# A nanobody against a helix of a YCII-related protein

The surface this nanobody covers is a short helical stretch of a YCII-related domain-containing protein from Mobilicoccus. Along it, charged glutamates and arginines lie beside the smaller side chains of alanine, threonine and valine.

Target sequence: MAFYVVTYHYRADPRIDEVRPRHREFLATLVERGVLRASGPLVGVEKPAAVLVCEAESAEAVETALADDPFRTEGILERSEITEWNPVIGVFAS

Starting nanobody (VHH): DVQLQESGGGLVQAGGSLRLSCAASGSVSRFIVGGWWRQAPGKEREFVARIFSSGRKYLADSVKGRFTISIDSAENTLALQMNRLKPEDTAVYYCFAFDRRGYWGQGTQVTVSS

Predicted starting complex, target first:
């Protein structure tokens, strides 16, 4: 098990507000499964983006878990990145 | 801080029915998802049923047609109706709910005798 920081970068797509409720339901299922530990939008940025903190066996497991996100399947995301993260200090540190 | 409390568990013969309830310290309508999981001795916790605030429901294949999940607004509870119970349904049943955080109940024992 390891931590991963995922960054979502949104297209300027008017459908985002329509899709967001289904996206939130999807994320809740990832919390239920223990995959999603935290998420939220970045504030004060030029282009809309969000961060998700995931816990999984590998980056591939994170990719698989996020594959059905309505933001991905509806084409809302311009791109996303996954980076392994070592939470040395704070509430996620072991 | 939200607390969840399950009730309605017990001993029942195969073919029987039980209704589980999950009470929340706040309104159950605030949750994006509510659900039930179960854990039999020596097994991992497994998904049983989920209901979204939109009204969409999902049930595990092993309980489809036998179990029904609902929100009881009058009692402010998340409910699981379990019909045609089988011995393999024997487990501790846990309520789960999510708004911005996930919450788990303490569990209620369901025992189905043959």
């Amino acid at each position: 098990m390891a931590f991963y920081v995922v960054t979502y970068h949104y297209r300027a797509d008017p459908r985002i507000d329509e899709v967001r409720p289904r996206h939130r339901e999807f994320l809740a299922t990832l919390v239920e499964r223990g995959v999603l530990r935290a998420s939220g939008p970045l504030v004060g940025v030029e282009k809309p983006a969000a961060v998700l903190v995931c816990e999984a066996e590998s980056a591939e497991a994170v990719e698989t878990a996020l594959a059905d996100d309505p933001f991905r399947t509806e084409g809302i995301l311009e791109r996303s990145e996954i980076t392994e993260w070592n939470p040395v200090i704070g509430v996620f540190a072991s | 801080d939200v607390q969840l409390q399950e009730s309605g568990g017990g001993l029942v013969q195969a073919g029987g029915s039980l209704r589980l309830s999950c009470a929340a310290s706040g309104s159950v309508s605030r949750f994006i998802v509510g659900g039930w999981w179960r854990q039999a001795p020596g097994k991992e916790r497994e998904f049983v049923a989920r209901i979204f605030s939109s009204g969409r429901k999902y049930l595990a294949d092993s309980v489809k047609g036998r179990f029904t999940i609902s929100i009881d607004s009058a009692e402010n509870t998340l409910a699981l109706q379990m019909n045609r119970l089988k011995p393999e349904d024997t487990a501790v049943y846990y309520c789960f709910a999510f708004d911005r955080r996930g919450y788990w109940g303490q569990g209620t024992q369901v025992t189905v005798s043959s």

Numbering runs sequentially along each chain and follows no antibody scheme. All structures and binding outcomes here come from computational prediction rather than measurement.

At the start, the binder's CDR1 lies against target R24, E25 and A28, its CDR2 meets E25, T29 and E32, and its CDR3 covers A28, V31 and E32. Framework W37 also hydrogen-bonds to target E32. Each design is made from the running best, initially the starting nanobody, and compared with it.

## 1. I32K and F98W

Binder I32, in CDR1, rests on target R24 and E25, while F98, in CDR3, covers target A28 and V31. With lysine and tryptophan in their places, computed binding goes down sharply. No reliable binding arrangement emerges. The lysine may be repelled by R24, or the tryptophan may be too bulky, but their effects cannot be separated.

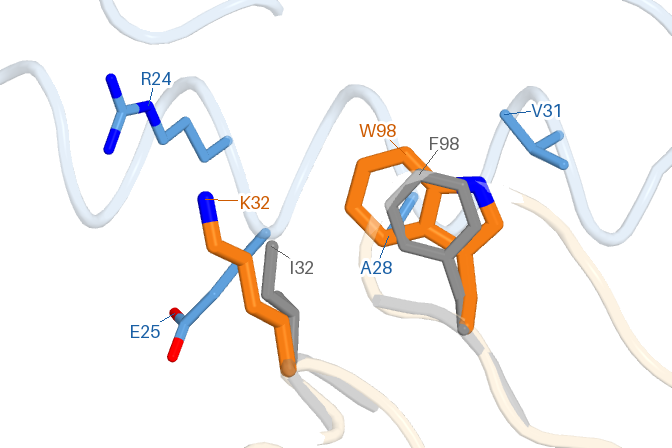
I32K and F98W, laid onto the earlier pose beside target R24, E25, A28 and V31, with old side chains gray, new ones orange and target residues blue. Each close-up shows one of several predicted models, with close polar atoms joined by dashes; the text follows the consensus of the predictions, so the two can differ.

## 2. R50K and F96L

In CDR2, R50 touches target T29 and forms a salt bridge with E32; in CDR3, F96 contacts target V31 and E32. Changing them to lysine and leucine is computed to be strongly unfavorable. The binder can no longer be placed with confidence. Charge and hydrophobicity are preserved, which suggests that shape or reach matters at one or both positions.

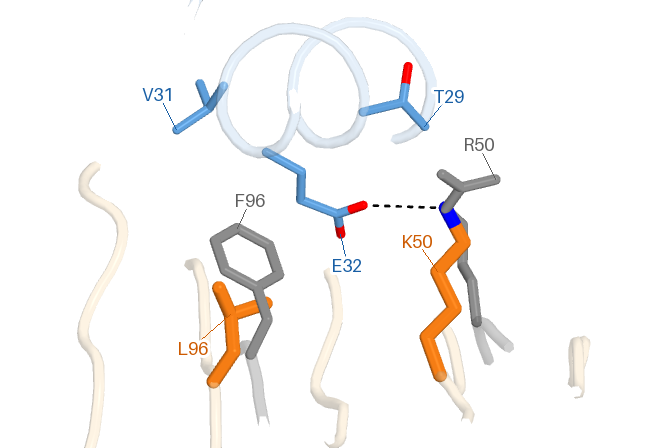
R50K and F96L with target T29, V31 and E32.

## 3. G102I

Isoleucine replaces G102, a CDR3 residue that only grazes target V31. The design comes out ahead in the prediction and becomes the running best. I102 settles against target V31 and E32, probably burying surface that glycine leaves open. Elsewhere, binder W37 gains target R33, while binder I32, V33 and F96 lose their packing against R24, A28 and V31, respectively.

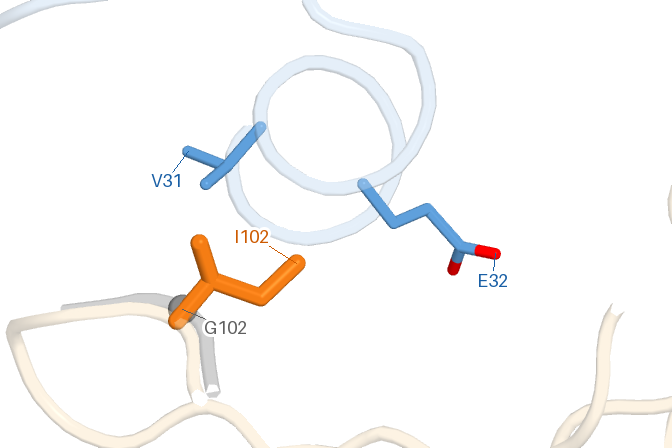
G102I beside target V31 and E32.

## 4. F52L and F96Y

F52, in CDR2, lies across target E25 and T29, and binder F96 leans on target E32. With leucine and tyrosine substituted, the modelled interaction gets much weaker. L52 keeps only E25. Y96 adds a hydrogen bond to E32, and binder I32 and V33 regain target R24 and A28, yet these gains do not compensate. Losing a ring at 52 or burying a hydroxyl at 96 could be responsible.

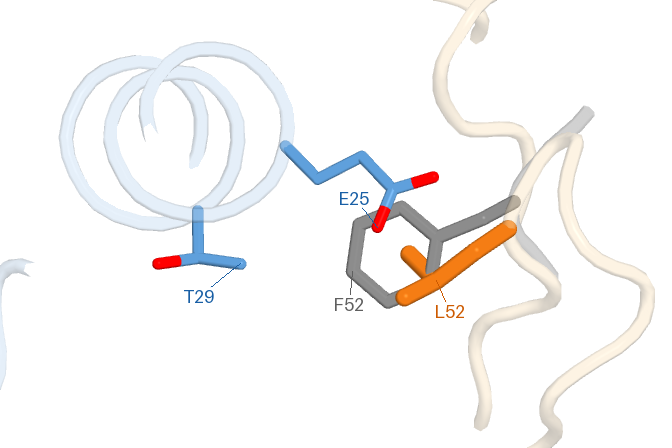
F52L with target E25 and T29.

## 5. R56G and I102L

Glycine replaces CDR2 residue R56, which pairs with target E25, and leucine replaces binder I102, which sits on target V31 and E32. Computed binding is essentially unchanged, and neither mutation is kept. L102 holds the same partners, G56 has no lasting contact, and binder I32 regains target R24. The salt bridge seems dispensable here, perhaps because water competes well for its charges.

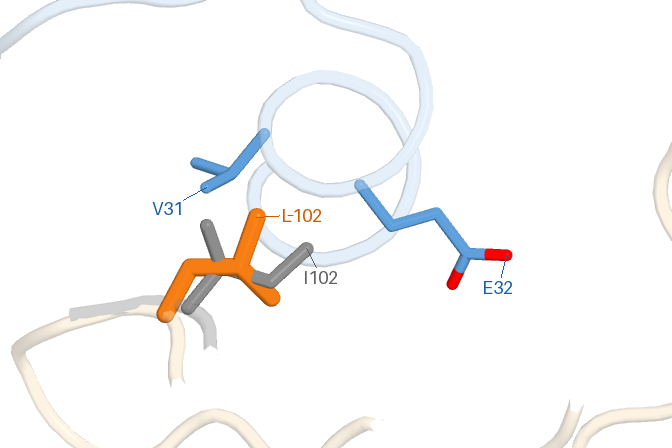
I102L against target V31 and E32.

## 6. I32L and F98M

Binder I32 touches target E25, and binder F98 covers target A28 and V31. Mutating them to leucine and methionine is expected to enhance affinity, and both enter the running best. L32 contacts R24 instead of E25, while M98 retains A28 and V31. Framework R45 gains a hydrogen bond to the target's E32 backbone, and binder F52 loses target T29. The new side chains may let the nanobody seat itself better, though neither can be credited alone.

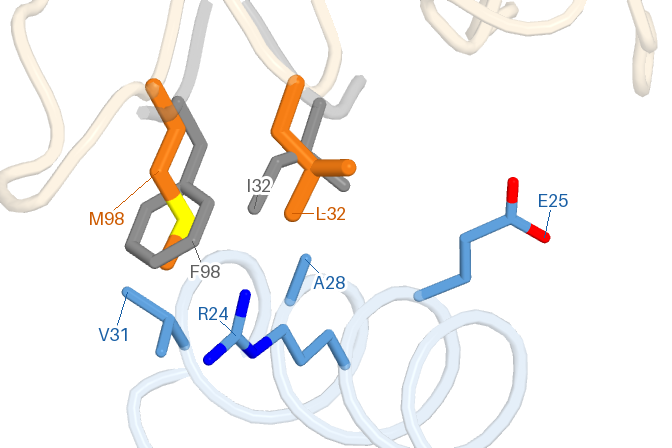
I32L and F98M with target R24, E25, A28 and V31.

## 7. M98L

Binder M98, resting on target A28 and V31, becomes leucine. The prediction is about level, so methionine stays. Leucine reaches the same two residues, suggesting that this small nonpolar patch accepts either a branched or an unbranched chain of similar size.

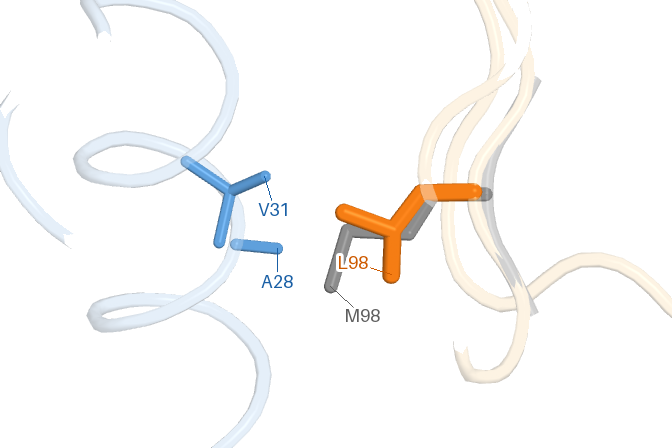
M98L over target A28 and V31.

## 8. L32I and I102L

Binder L32, against target R24, reverts to isoleucine, and binder I102, against target V31 and E32, becomes leucine. This design comes out behind in the prediction. I32 touches R24 and E25, and binder F52 recovers target T29, but L102 keeps only V31 and the hydrogen bond from R45 disappears. A looser hold on target E32 is a plausible cause. Since design 5 tolerates I102L, the reversion is suspect, although the backgrounds differ.

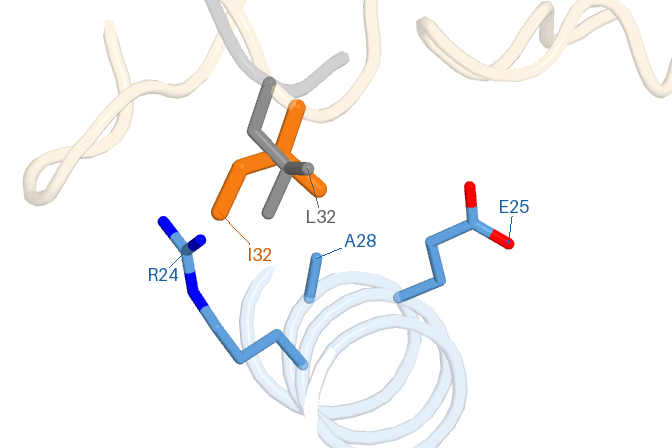
L32I near target R24, E25 and A28.

## 9. L32I and F96Y

The same reversion of L32, the binder's contact with target R24, is paired with tyrosine in place of F96, which abuts target E32. Computed binding goes down steeply. I32 merely brushes target R24 and A28, while Y96 packs against E32 and hydrogen-bonds to it. Both designs containing F96Y fare badly, hinting that the hydroxyl costs more than its bond repays, but neither isolates it.

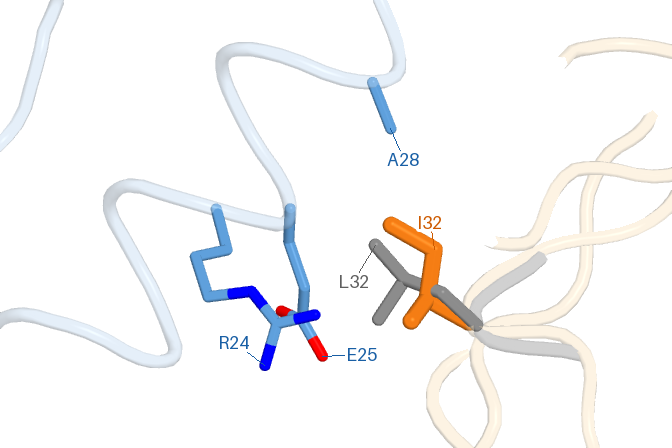
L32I alongside target R24, E25 and A28.

## 10. L32F and S54E

Phenylalanine replaces binder L32, next to target R24, and glutamate replaces S54, a CDR2 residue hydrogen-bonded to target E25. The modelled interaction holds steady, and the running best stands. F32 spreads over target R24, E25 and A28, whereas E54 trades the hydrogen bond for a negative charge near E25. Broader packing may offset repulsion, or both effects may be small.

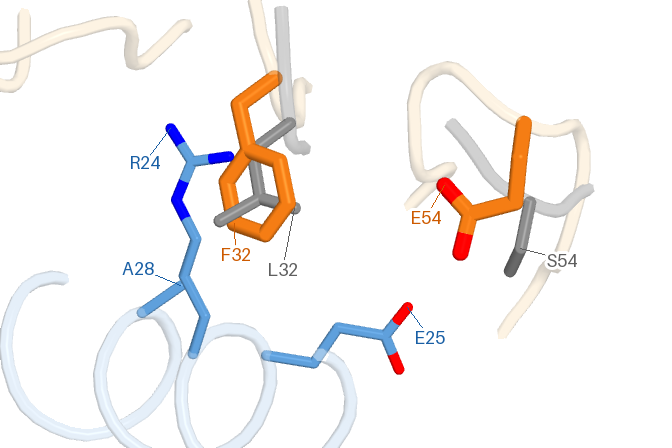
L32F and S54E with target R24, E25 and A28.

## 11. D99I

D99, in CDR3, has no persistent contact with the target. Turning it into isoleucine is expected to reduce affinity. The new residue makes no steady contact either, so the contacts do not explain the loss; an effect on loop shape is one possibility.

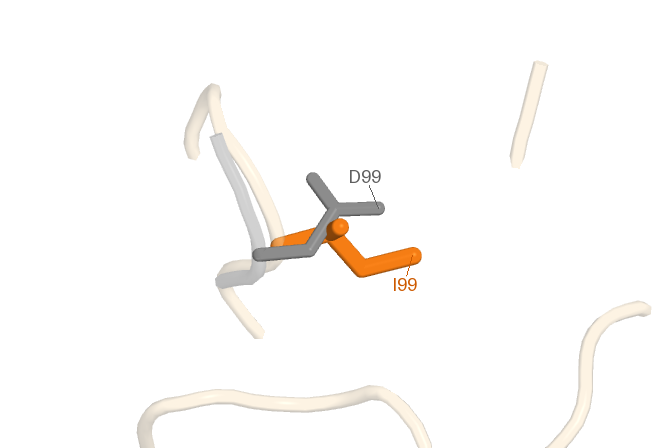
D99I, with no target residue close enough to draw.

## 12. R50S

Binder R50 lies against target T29 and E32 and is salt-bridged to the latter. Shortening it to serine is computed to be highly unfavorable. The prediction yields no dependable complex. Serine has neither the charge nor the length to replace those contacts, and this single mutation points to R50 as an anchor, consistent with design 2.

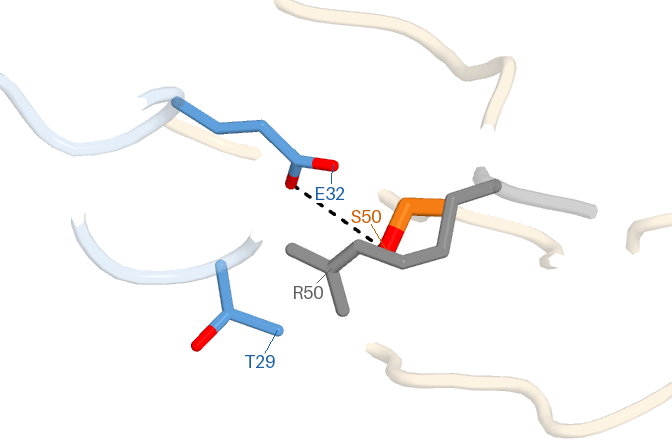
R50S facing target T29 and E32.

## 13. G34M and Y58T

Binder G34, in CDR1, and Y58, in CDR2, both lack steady target contacts. With methionine and threonine there, computed binding goes up, and this design becomes the running best. Neither new residue engages the target consistently, leaving the gain unexplained by contacts. One or both might help position neighboring interface residues.

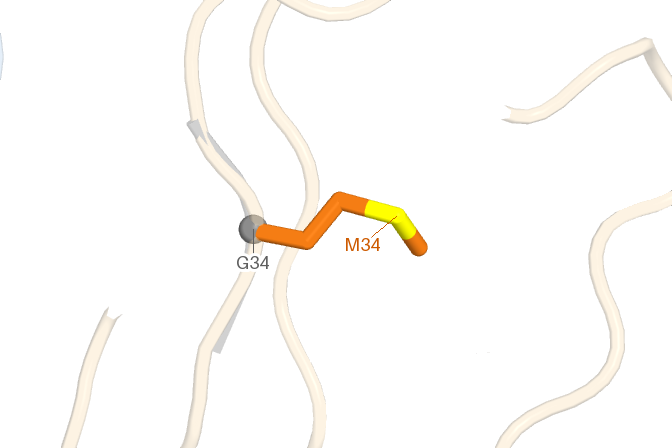
Binder mutation G34M, with no target residue near enough to show.

## 14. F52L

Binder F52, now resting on target E25 alone, is changed to leucine. The design comes out far behind in the prediction. L52 still touches E25, binder L32 and V33 gain target A28, and the binder's S53 backbone hydrogen-bonds to E25. However, binder R45 loses its bond to the E32 backbone and R56 its salt bridge with E25. The flat ring may set the nanobody's orientation in a way leucine cannot, which could also account for design 4.

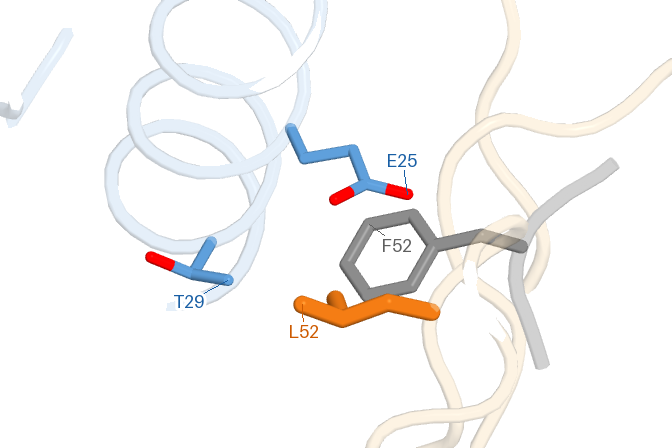
F52L next to target E25 and T29.

## 15. V33A and M98L

Alanine replaces CDR1 residue V33, which skims target A28 and E32, and leucine replaces binder M98, which covers target A28 and V31. Predicted affinity stays about the same, and the pair is not adopted. A33 has no stable contact, while L98 keeps both partners. The valine's light touch apparently contributes little.

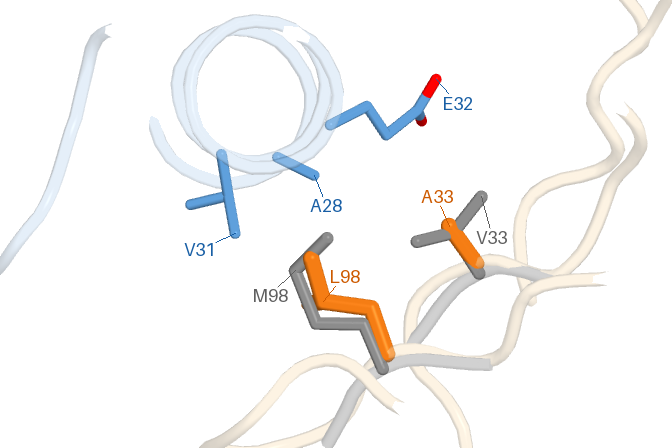
V33A and M98L with target A28, V31 and E32.

## 16. K57I and M98L

K57, a CDR2 residue without a regular target partner, becomes isoleucine, while binder M98, on target A28 and V31, becomes leucine. The combination is computed to be roughly neutral and is set aside. I57 finds no steady partner and L98 preserves the packing, so the charge at 57 seems unimportant to recognition.

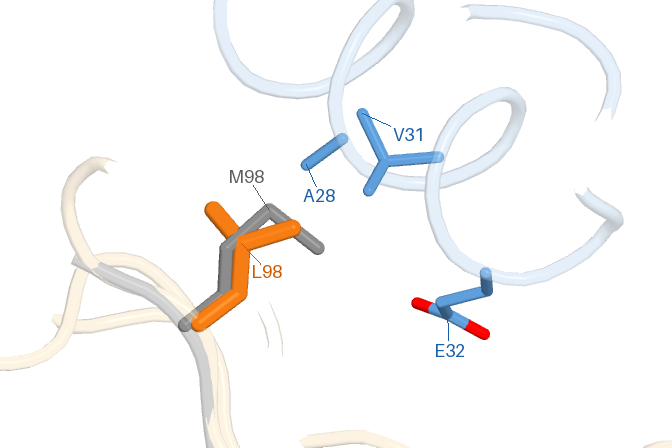
M98L beside target A28, V31 and E32.

## 17. M98L

Leucine alone replaces binder M98 over target A28 and V31, this time with G34M and Y58T present. Computed binding hardly moves, and the running best keeps methionine. L98 again covers both residues, supporting the view that the two side chains are interchangeable here.

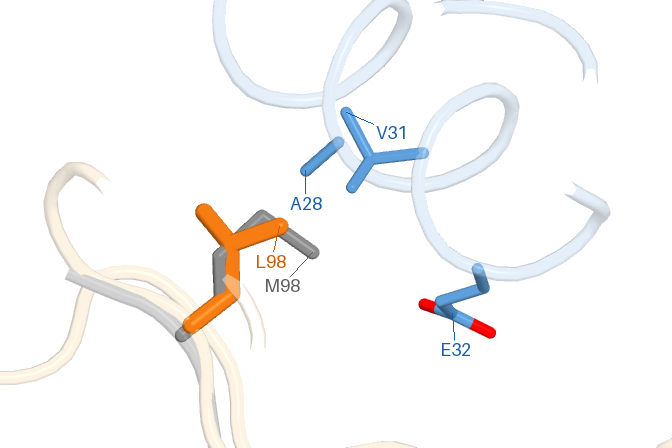
M98L shown with target A28, V31 and E32.

## What this target wants from a binder

The overall best is design 13, which carries I32L, G34M, Y58T, F98M and G102I. It comes out far ahead of the starting nanobody in the prediction, with a confidently modelled interface.

Final sequence: DVQLQESGGGLVQAGGSLRLSCAASGSVSRFLVMGWWRQAPGKEREFVARIFSSGRKTLADSVKGRFTISIDSAENTLALQMNRLKPEDTAVYYCFAMDRRIYWGQGTQVTVSS

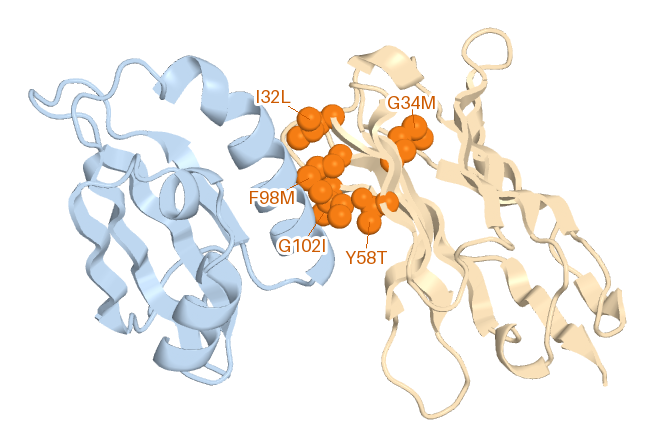
The whole final complex, with the target pale blue, the binder pale orange and side chains that differ from the start as orange spheres.

The predictions favor a binder that surrounds target E32. Binder R50 supplies a salt bridge, W37 a hydrogen bond and R45 a bond to the backbone, while F96 and I102 pack alongside. For the nonpolar patch at target A28 and V31, they favor medium-sized hydrophobic chains: methionine or leucine at binder position 98, and isoleucine over glycine at 102.

At target E25, they favor the aromatic ring of binder F52, while the polar contacts from S54 and R56 appear more negotiable. Leucine suits binder position 32, and phenylalanine may serve too. Away from direct contact, they favor keeping binder D99 and carrying M34 and T58 together.

The clearest mutations to avoid are R50S and F52L, followed by D99I. F96Y, the return to I32, and the pairs I32K with F98W and R50K with F96L are also disfavored, though seen only in combination. In these models, extra contacts elsewhere do not make up for giving up the ring at binder position 52.